Designing a Minibinder for the Neurotrypsin Kringle Domain

Let's begin with the surface our binder covers. On the kringle domain of human neurotrypsin, it is a patch of strands and loops where aromatic rings sit among acidic and basic side chains. The binder is an 82-residue minibinder that lays two helices across it. Every structure and outcome here comes from computation, and none from measurement.

Here is the target: CPAGEPWVSVTDFGAPCLRWAEVPPFLERSPPASWAQLRGQRHNFCRSPDGAGRPWCFYGDARGKVDWGYCDC

And here is the starting design: NLSPAQLAFQAELDRVDALRDANSDQFREIEERTGDEAHYKFRKRKKRQLMALINAATDLASAKRVERFLLELARELERMAQ

Backbone model:
Amino acid sequence: CPAGEPWVSVTDFGAPCLRWAEVPPFLERSPPASWAQLRGQRHNFCRSPDGAGRPWCFYGDARGKVDWGYCDC
Amino acid sequence: NLSPAQLAFQAELDRVDALRDANSDQFREIEERTGDEAHYKFRKRKKRQLMALINAATDLASAKRVERFLLELARELERMAQ
Repeated sequence: CPAGEPWVSVTDFGAPCLRWAEVPPFLERSPPASWAQLRGQRHNFCRSPDGAGRPWCFYGDARGKVDWGYCDC
Repeated sequence: NLSPAQLAFQAELDRVDALRDANSDQFREIEERTGDEAHYKFRKRKKRQLMALINAATDLASAKRVERFLLELARELERMAQ
């Protein structure tokens, strides 16, 4: 992310990020990296768990289906 | 009790959700090979289009439009993976 914006909490296509603690434990989607260290955290900030890729977050639709999306940092 | 039309709609949404999962897997496979920057703008555009279609899917016909979009996207991604 750009310096000074560690709190970005929306995907680059406009979907609000879910809090990491709200994501179902049995999510079968293929996220960009392991996110186990973020599980249970109550913030919804975009993160790059492996430190190498573009930050991302999980988001949900109106029916509650969860997916992941990159963030524009 | 759900009507036959409501049952058909729900079944189509289930198909759409399965295709969304497959779509996420396909993107992940491409990004593992090429890195996450090579196709970033393409993915961003397709996710925006997909979410707009999902948000508009209020009956069987509109849900089938989401399915059609995802099937064509799957074919596009297969070509990109070659």

The binder's first helix makes largely polar contacts, including salt bridges to the target's Arg29, Asp61, Arg63 and Lys65. Its second helix lies against the target's Phe13, Tyr59, Trp68 and Tyr70, and reaches Asp12 and Arg54. Each trial modifies the running best, initially this design, and its edits carry forward only if they improve on it.

We start with E31D/R43Y. The binder's Glu31 hydrogen-bonds to target Tyr70, and its Arg43 rests against that ring and Trp68. The pair is predicted to reduce affinity sharply. No reliable complex emerges, though a shorter acid and a bulky ring may both fit poorly around Tyr70.

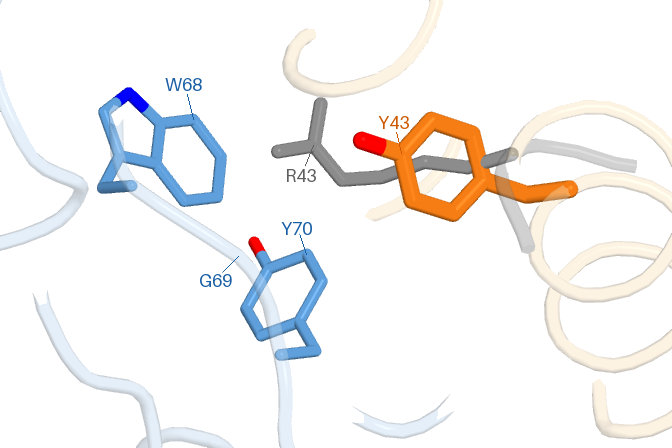
R43Y beside target Trp68, Gly69 and Tyr70, with the old side chain gray, the new one orange and target residues blue. Throughout, dashed lines are the polar contacts of just the one model drawn; the text goes by what most predictions agree on, which may be fewer bonds.

Next comes L19I/S24N/I30V, all in the first helix. Of the original residues, only Ser24 holds a steady contact, a hydrogen bond to target Asp67. The predicted consequence for complex formation is a large loss. The binder's placement becomes uncertain, so contacts cannot tell us why.

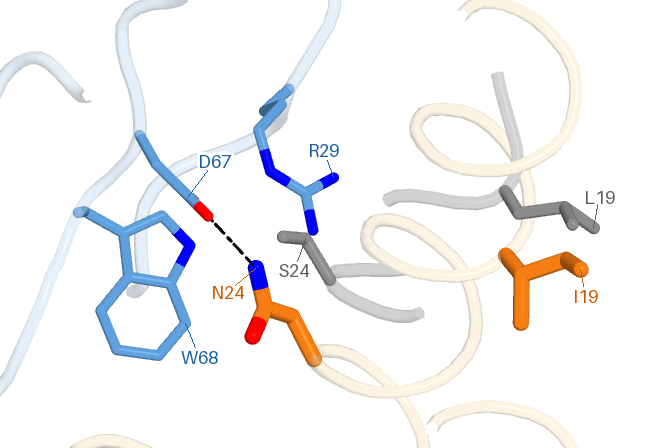
S24N and L19I, with target Arg29, Asp67 and Trp68.

S24N/T34A changes that same serine along with binder Thr34, which has no steady target partner. We'd expect binding to be weaker than the running best's. Asn24 keeps the bond to target Asp67, while binder Arg28 lets go of target Pro32. That may contribute, but we cannot assign it to either edit.

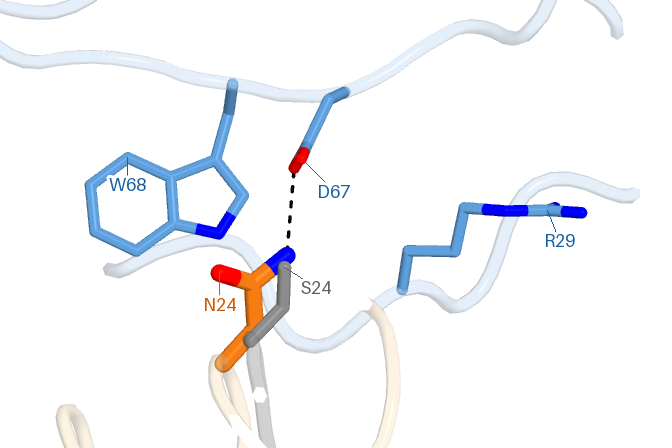
S24N near target Arg29, Asp67 and Trp68.

S24N/K41A/L50F combines the serine edit with changes at two second-helix positions that lack steady target contacts. With these in place, the modelled binder engages the target less well. Asn24 again bonds to target Asp67, but the first helix loses packing against target Arg63 and Lys65, a possible cause.

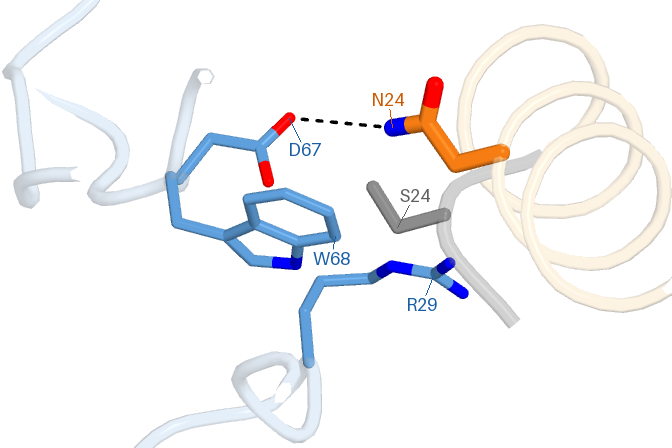
S24N, with target Arg29, Asp67 and Trp68 alongside.

Now take K41A alone, trimming a lysine with no regular target partner. It is predicted to leave affinity about the same, so it is not kept. Alanine makes no steady contact either, which suggests that the previous loss involves S24N, L50F or the combination.

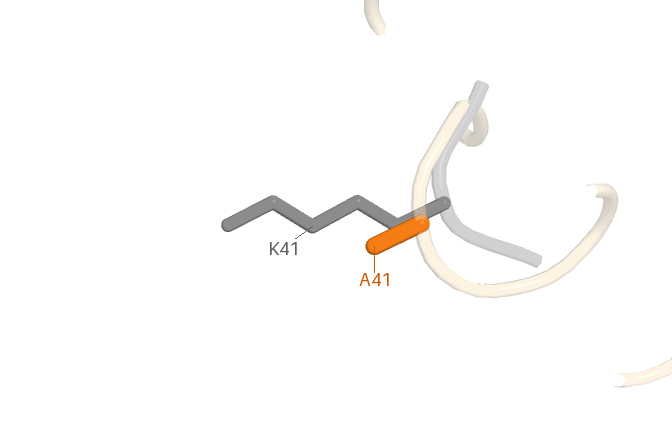
K41A, with no target residue close enough to draw.

Y40F/K44R alters the second helix, where Tyr40 hydrogen-bonds to target Asp12 and leans on Asp12 and Arg54, while binder Lys44 also touches Asp12. The computed result is a gain, and both edits enter the running best. Phe40 now lies against target Arg54 and Tyr70, and Arg44 touches target Asp12 and Phe13 and forms a salt bridge with Asp72. Either ring packing or charge pairing could be responsible.

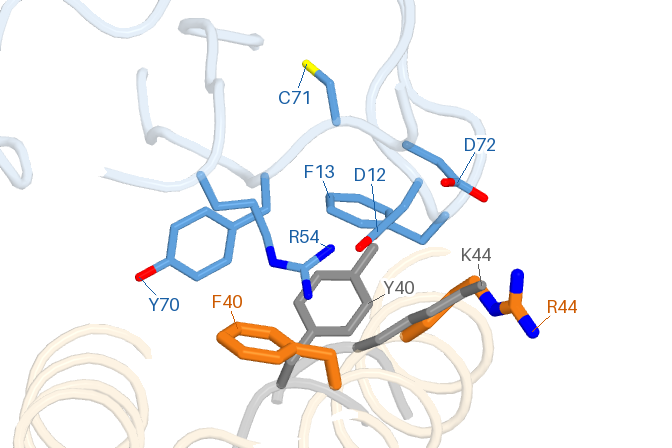
Y40F and K44R among target Asp12, Phe13, Arg54, Tyr70 and Asp72.

Further along that helix we have K47W/R48F/I54M. Binder Lys47 rests on target Phe13, Arg48 grazes target Asp12 and Phe13, and Ile54 meets target Asp61. We'd expect far weaker binding from this variant. It has no dependable docking position, perhaps because two large rings crowd Phe13.

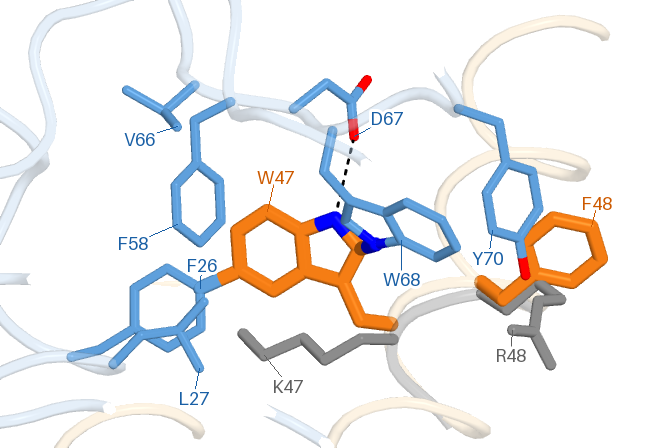
K47W and R48F, with the old binder overlaid on the new pose, near target Phe26, Phe58, Trp68 and Tyr70.

D17N/F40W/R43M spans both helices. Binder Asp17 pairs with target Arg63, while binder Phe40 and Arg43 both touch target Tyr70. With these edits, predicted engagement is much poorer. There is no trustworthy complex to inspect, although removing two charges and enlarging a ring could each disturb the fit.

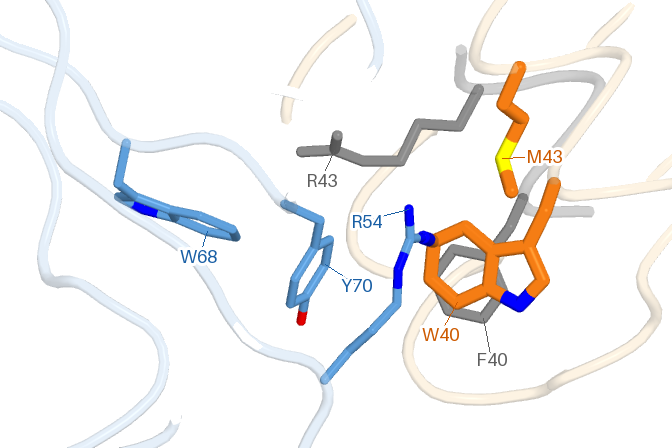
F40W and R43M beside target Arg54, Trp68 and Tyr70.

In L13N/K47F/M51E, the outgoing Leu13 touches target Arg63, Lys47 touches target Phe13, and Met51 touches target Phe13 and Tyr59. The set is predicted to reduce affinity greatly. Asn13 and Phe47 keep those partners, but Glu51 loses Tyr59. One plausible cost is placing a carboxylate, which prefers water, against an aromatic patch.

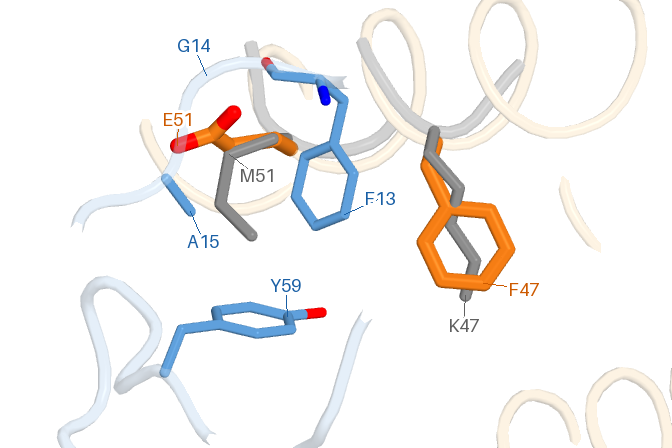
M51E and K47F near target Phe13, Gly14, Ala15 and Tyr59.

R20Q/K47F replaces the binder arginine that pairs with target Asp61, plus the lysine lying on target Phe13. For complex formation, the prediction is a large loss. The binder finds no convincing placement. The missing salt bridge may matter, though every variant so far with a ring at position 47 also fares badly.

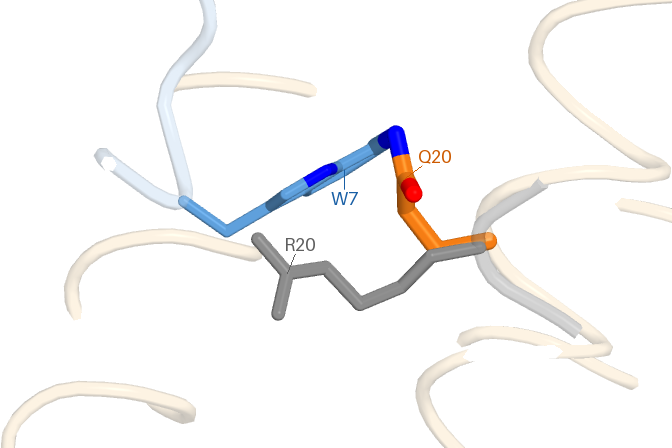
R20Q, with the old binder overlaid on the new pose, near target Trp7.

M51L changes only the binder methionine lying against target Phe13 and Tyr59. We'd expect stronger binding, and this becomes the running best. Leu51 keeps both aromatic partners and also reaches target Asp61, while binder Arg20 gains a salt bridge to target Asp67. A branched, less flexible hydrophobic side chain probably fits this patch more snugly.

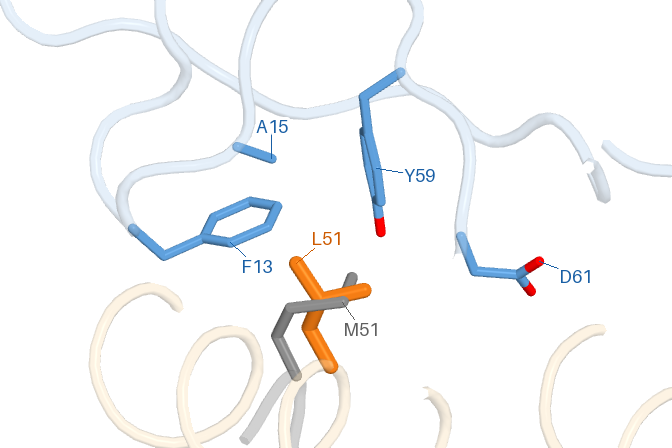
M51L beside target Phe13, Ala15, Tyr59 and Asp61.

Consider D21H/S24V/R48W. Binder Asp21 pairs with target Arg29, Ser24 now only brushes target Arg29 and Trp68, and Arg48 lies on target Phe13. So edited, the modelled binder engages the target far less well. Its position is unresolved, leaving the lost acid and the bulky tryptophan as suspects only.

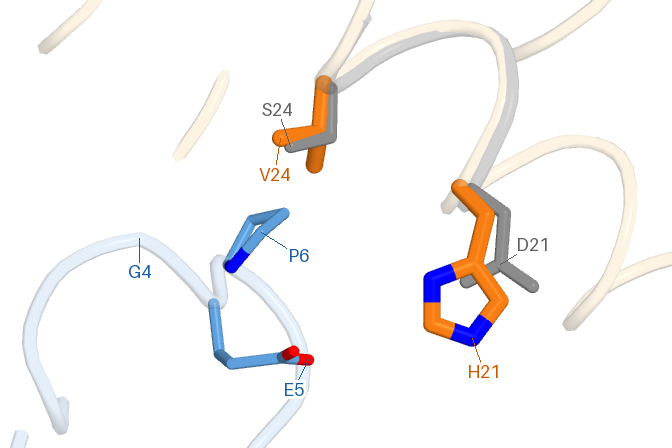
D21H and S24V, with the old binder overlaid on the new pose, near target Gly4, Glu5 and Pro6.

F40Y restores the hydroxyl to the binder ring that contacts target Arg54 and Tyr70. This edit is predicted to reduce affinity steeply. Tyr40 hydrogen-bonds to target Asp72 and touches Asp12 and Arg54, but leaves Tyr70. The hydroxyl seems to draw the ring toward the acids at the expense of aromatic packing.

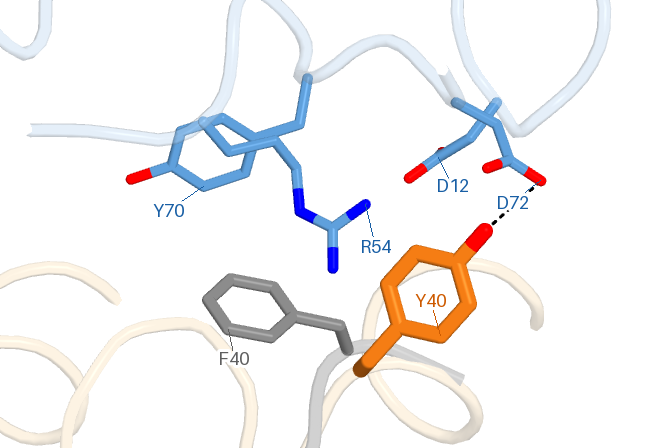
F40Y among target Asp12, Arg54, Tyr70 and Asp72.

R44K returns lysine to a position where arginine touches target Asp12 and Phe13. It makes essentially no difference to predicted complex formation, and the running best stands. Lys44 touches target Asp12 and pairs with Asp72. Either base apparently serves, pointing to Phe40 as the source of the earlier joint gain.

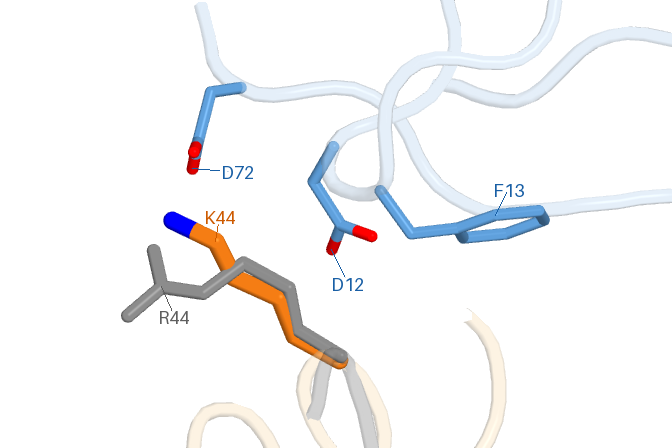
R44K near target Asp12, Phe13 and Asp72.

F40Y/R44K makes both reversions, at the ring touching target Arg54 and Tyr70 and the arginine touching target Asp12 and Phe13. We'd expect binding to be weaker than the running best's. Both new side chains engage target Asp72, yet Tyr40 again misses Tyr70. Phenylalanine thus looks preferable with either base at position 44.

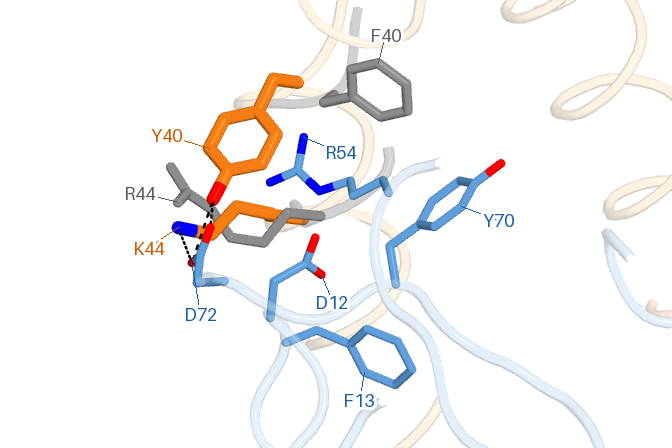
F40Y and R44K with target Asp12, Phe13, Arg54, Tyr70 and Asp72.

R43Y now appears by itself, replacing the binder arginine that lies across target Trp68 and Tyr70. With it in place, predicted engagement is worse. Tyr43 touches target Asp12, Phe13, Gly69 and Tyr70 and hydrogen-bonds to the Tyr70 backbone, but leaves Trp68. The new contacts may not repay the loss of a flexible cation beside aromatic rings.

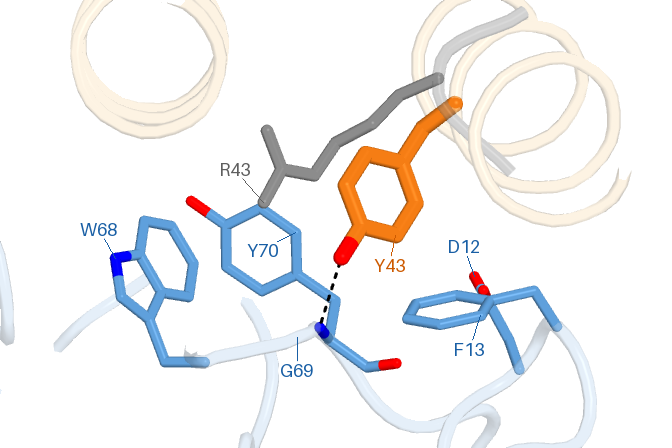
R43Y among target Asp12, Phe13, Trp68, Gly69 and Tyr70.

S24I/R48M/L51T changes the serine skimming target Arg29 and Trp68, the arginine on target Phe13, and the leucine on target Phe13, Tyr59 and Asp61. Together they are predicted to reduce affinity. Ile24 meets target Asp67 and Met48 keeps target Phe13, but Thr51 hardly reaches the two rings. Threonine may be too small and polar, though it is not tested alone.

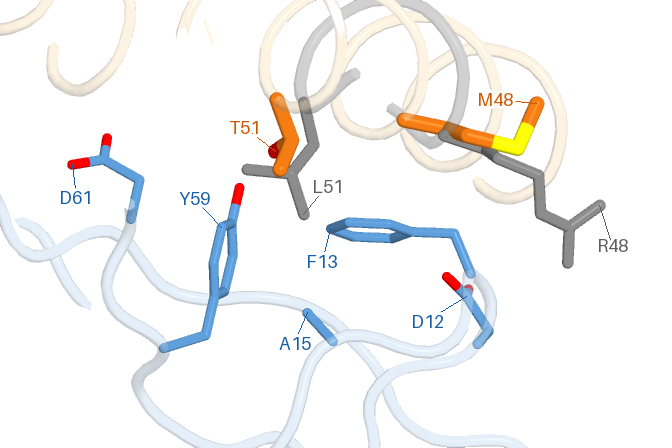
L51T and R48M near target Asp12, Phe13, Tyr59 and Asp61.

S24N/E32R/R44K involves the same lightly engaged serine, binder Glu32 with no steady target contact, and the arginine on target Asp12 and Phe13. The computed consequence is a slight gain, and all three edits carry forward. Asn24 hydrogen-bonds to target Asp67, Lys44 pairs with target Asp72, and Arg32 finds no steady partner. Those polar contacts may help, but S24N also appears in poorer variants and R44K alone is neutral, so the cause stays open.

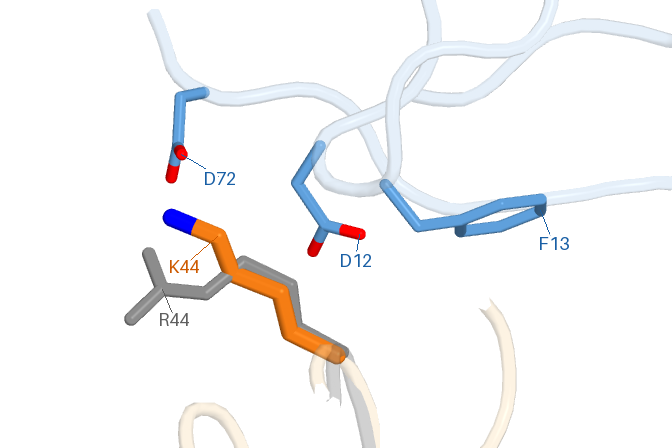
R44K beside target Asp12, Phe13 and Asp72.

D21E lengthens the first-helix acid that forms a salt bridge with target Arg29. We'd expect binding on par with the running best's, so the edit is not retained. Glu21 trades that bridge for hydrogen bonds to target Ser30 and the Arg29 backbone, apparently an even exchange.

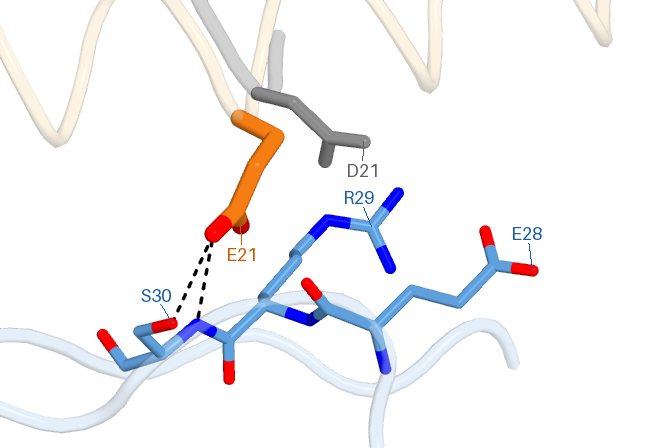
D21E near target Glu28, Arg29 and Ser30.

The best design overall carries S24N/E32R/Y40F/M51L, with position 44 back at lysine, and is predicted to bind far better than the start, through a confidently modelled interface.

Its sequence is: NLSPAQLAFQAELDRVDALRDANNDQFREIERRTGDEAHFKFRKRKKRQLLALINAATDLASAKRVERFLLELARELERMAQ

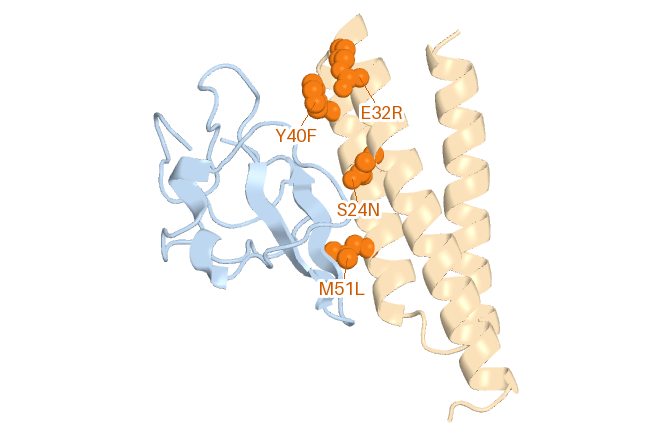
The whole final complex, with the target pale blue, the binder pale orange and side chains that differ from the start as orange spheres.

So what does this target want? The predictions most clearly favor two hydrophobic anchors on the binder's second helix: phenylalanine at 40, against target Arg54 and Tyr70, and leucine at 51, against target Phe13, Tyr59 and Asp61. Between them they favor long basic side chains, with arginine at 43 on target Tyr70 and either lysine or arginine at 44. Binder Lys47 and Arg48 cover target Phe13, although neither is tested alone.

Around those anchors, the favored design matches the target's polar groups. On the binder's first helix, Asp17 pairs with target Lys65, Arg20 with target Asp61 and Asp67, and Asp21 with target Arg29, though glutamate serves about as well at 21. Binder Asn24 and Glu31 supply hydrogen bonds to target Asp67 and Tyr70, respectively.

The predictions argue against tyrosine at 40 or 43, even though it makes hydrogen bonds there. More tentatively, since the evidence comes from combined edits, they discourage charged or small polar residues at 51, aromatic rings at 47 and 48, and removing the charges at 17, 20 and 21.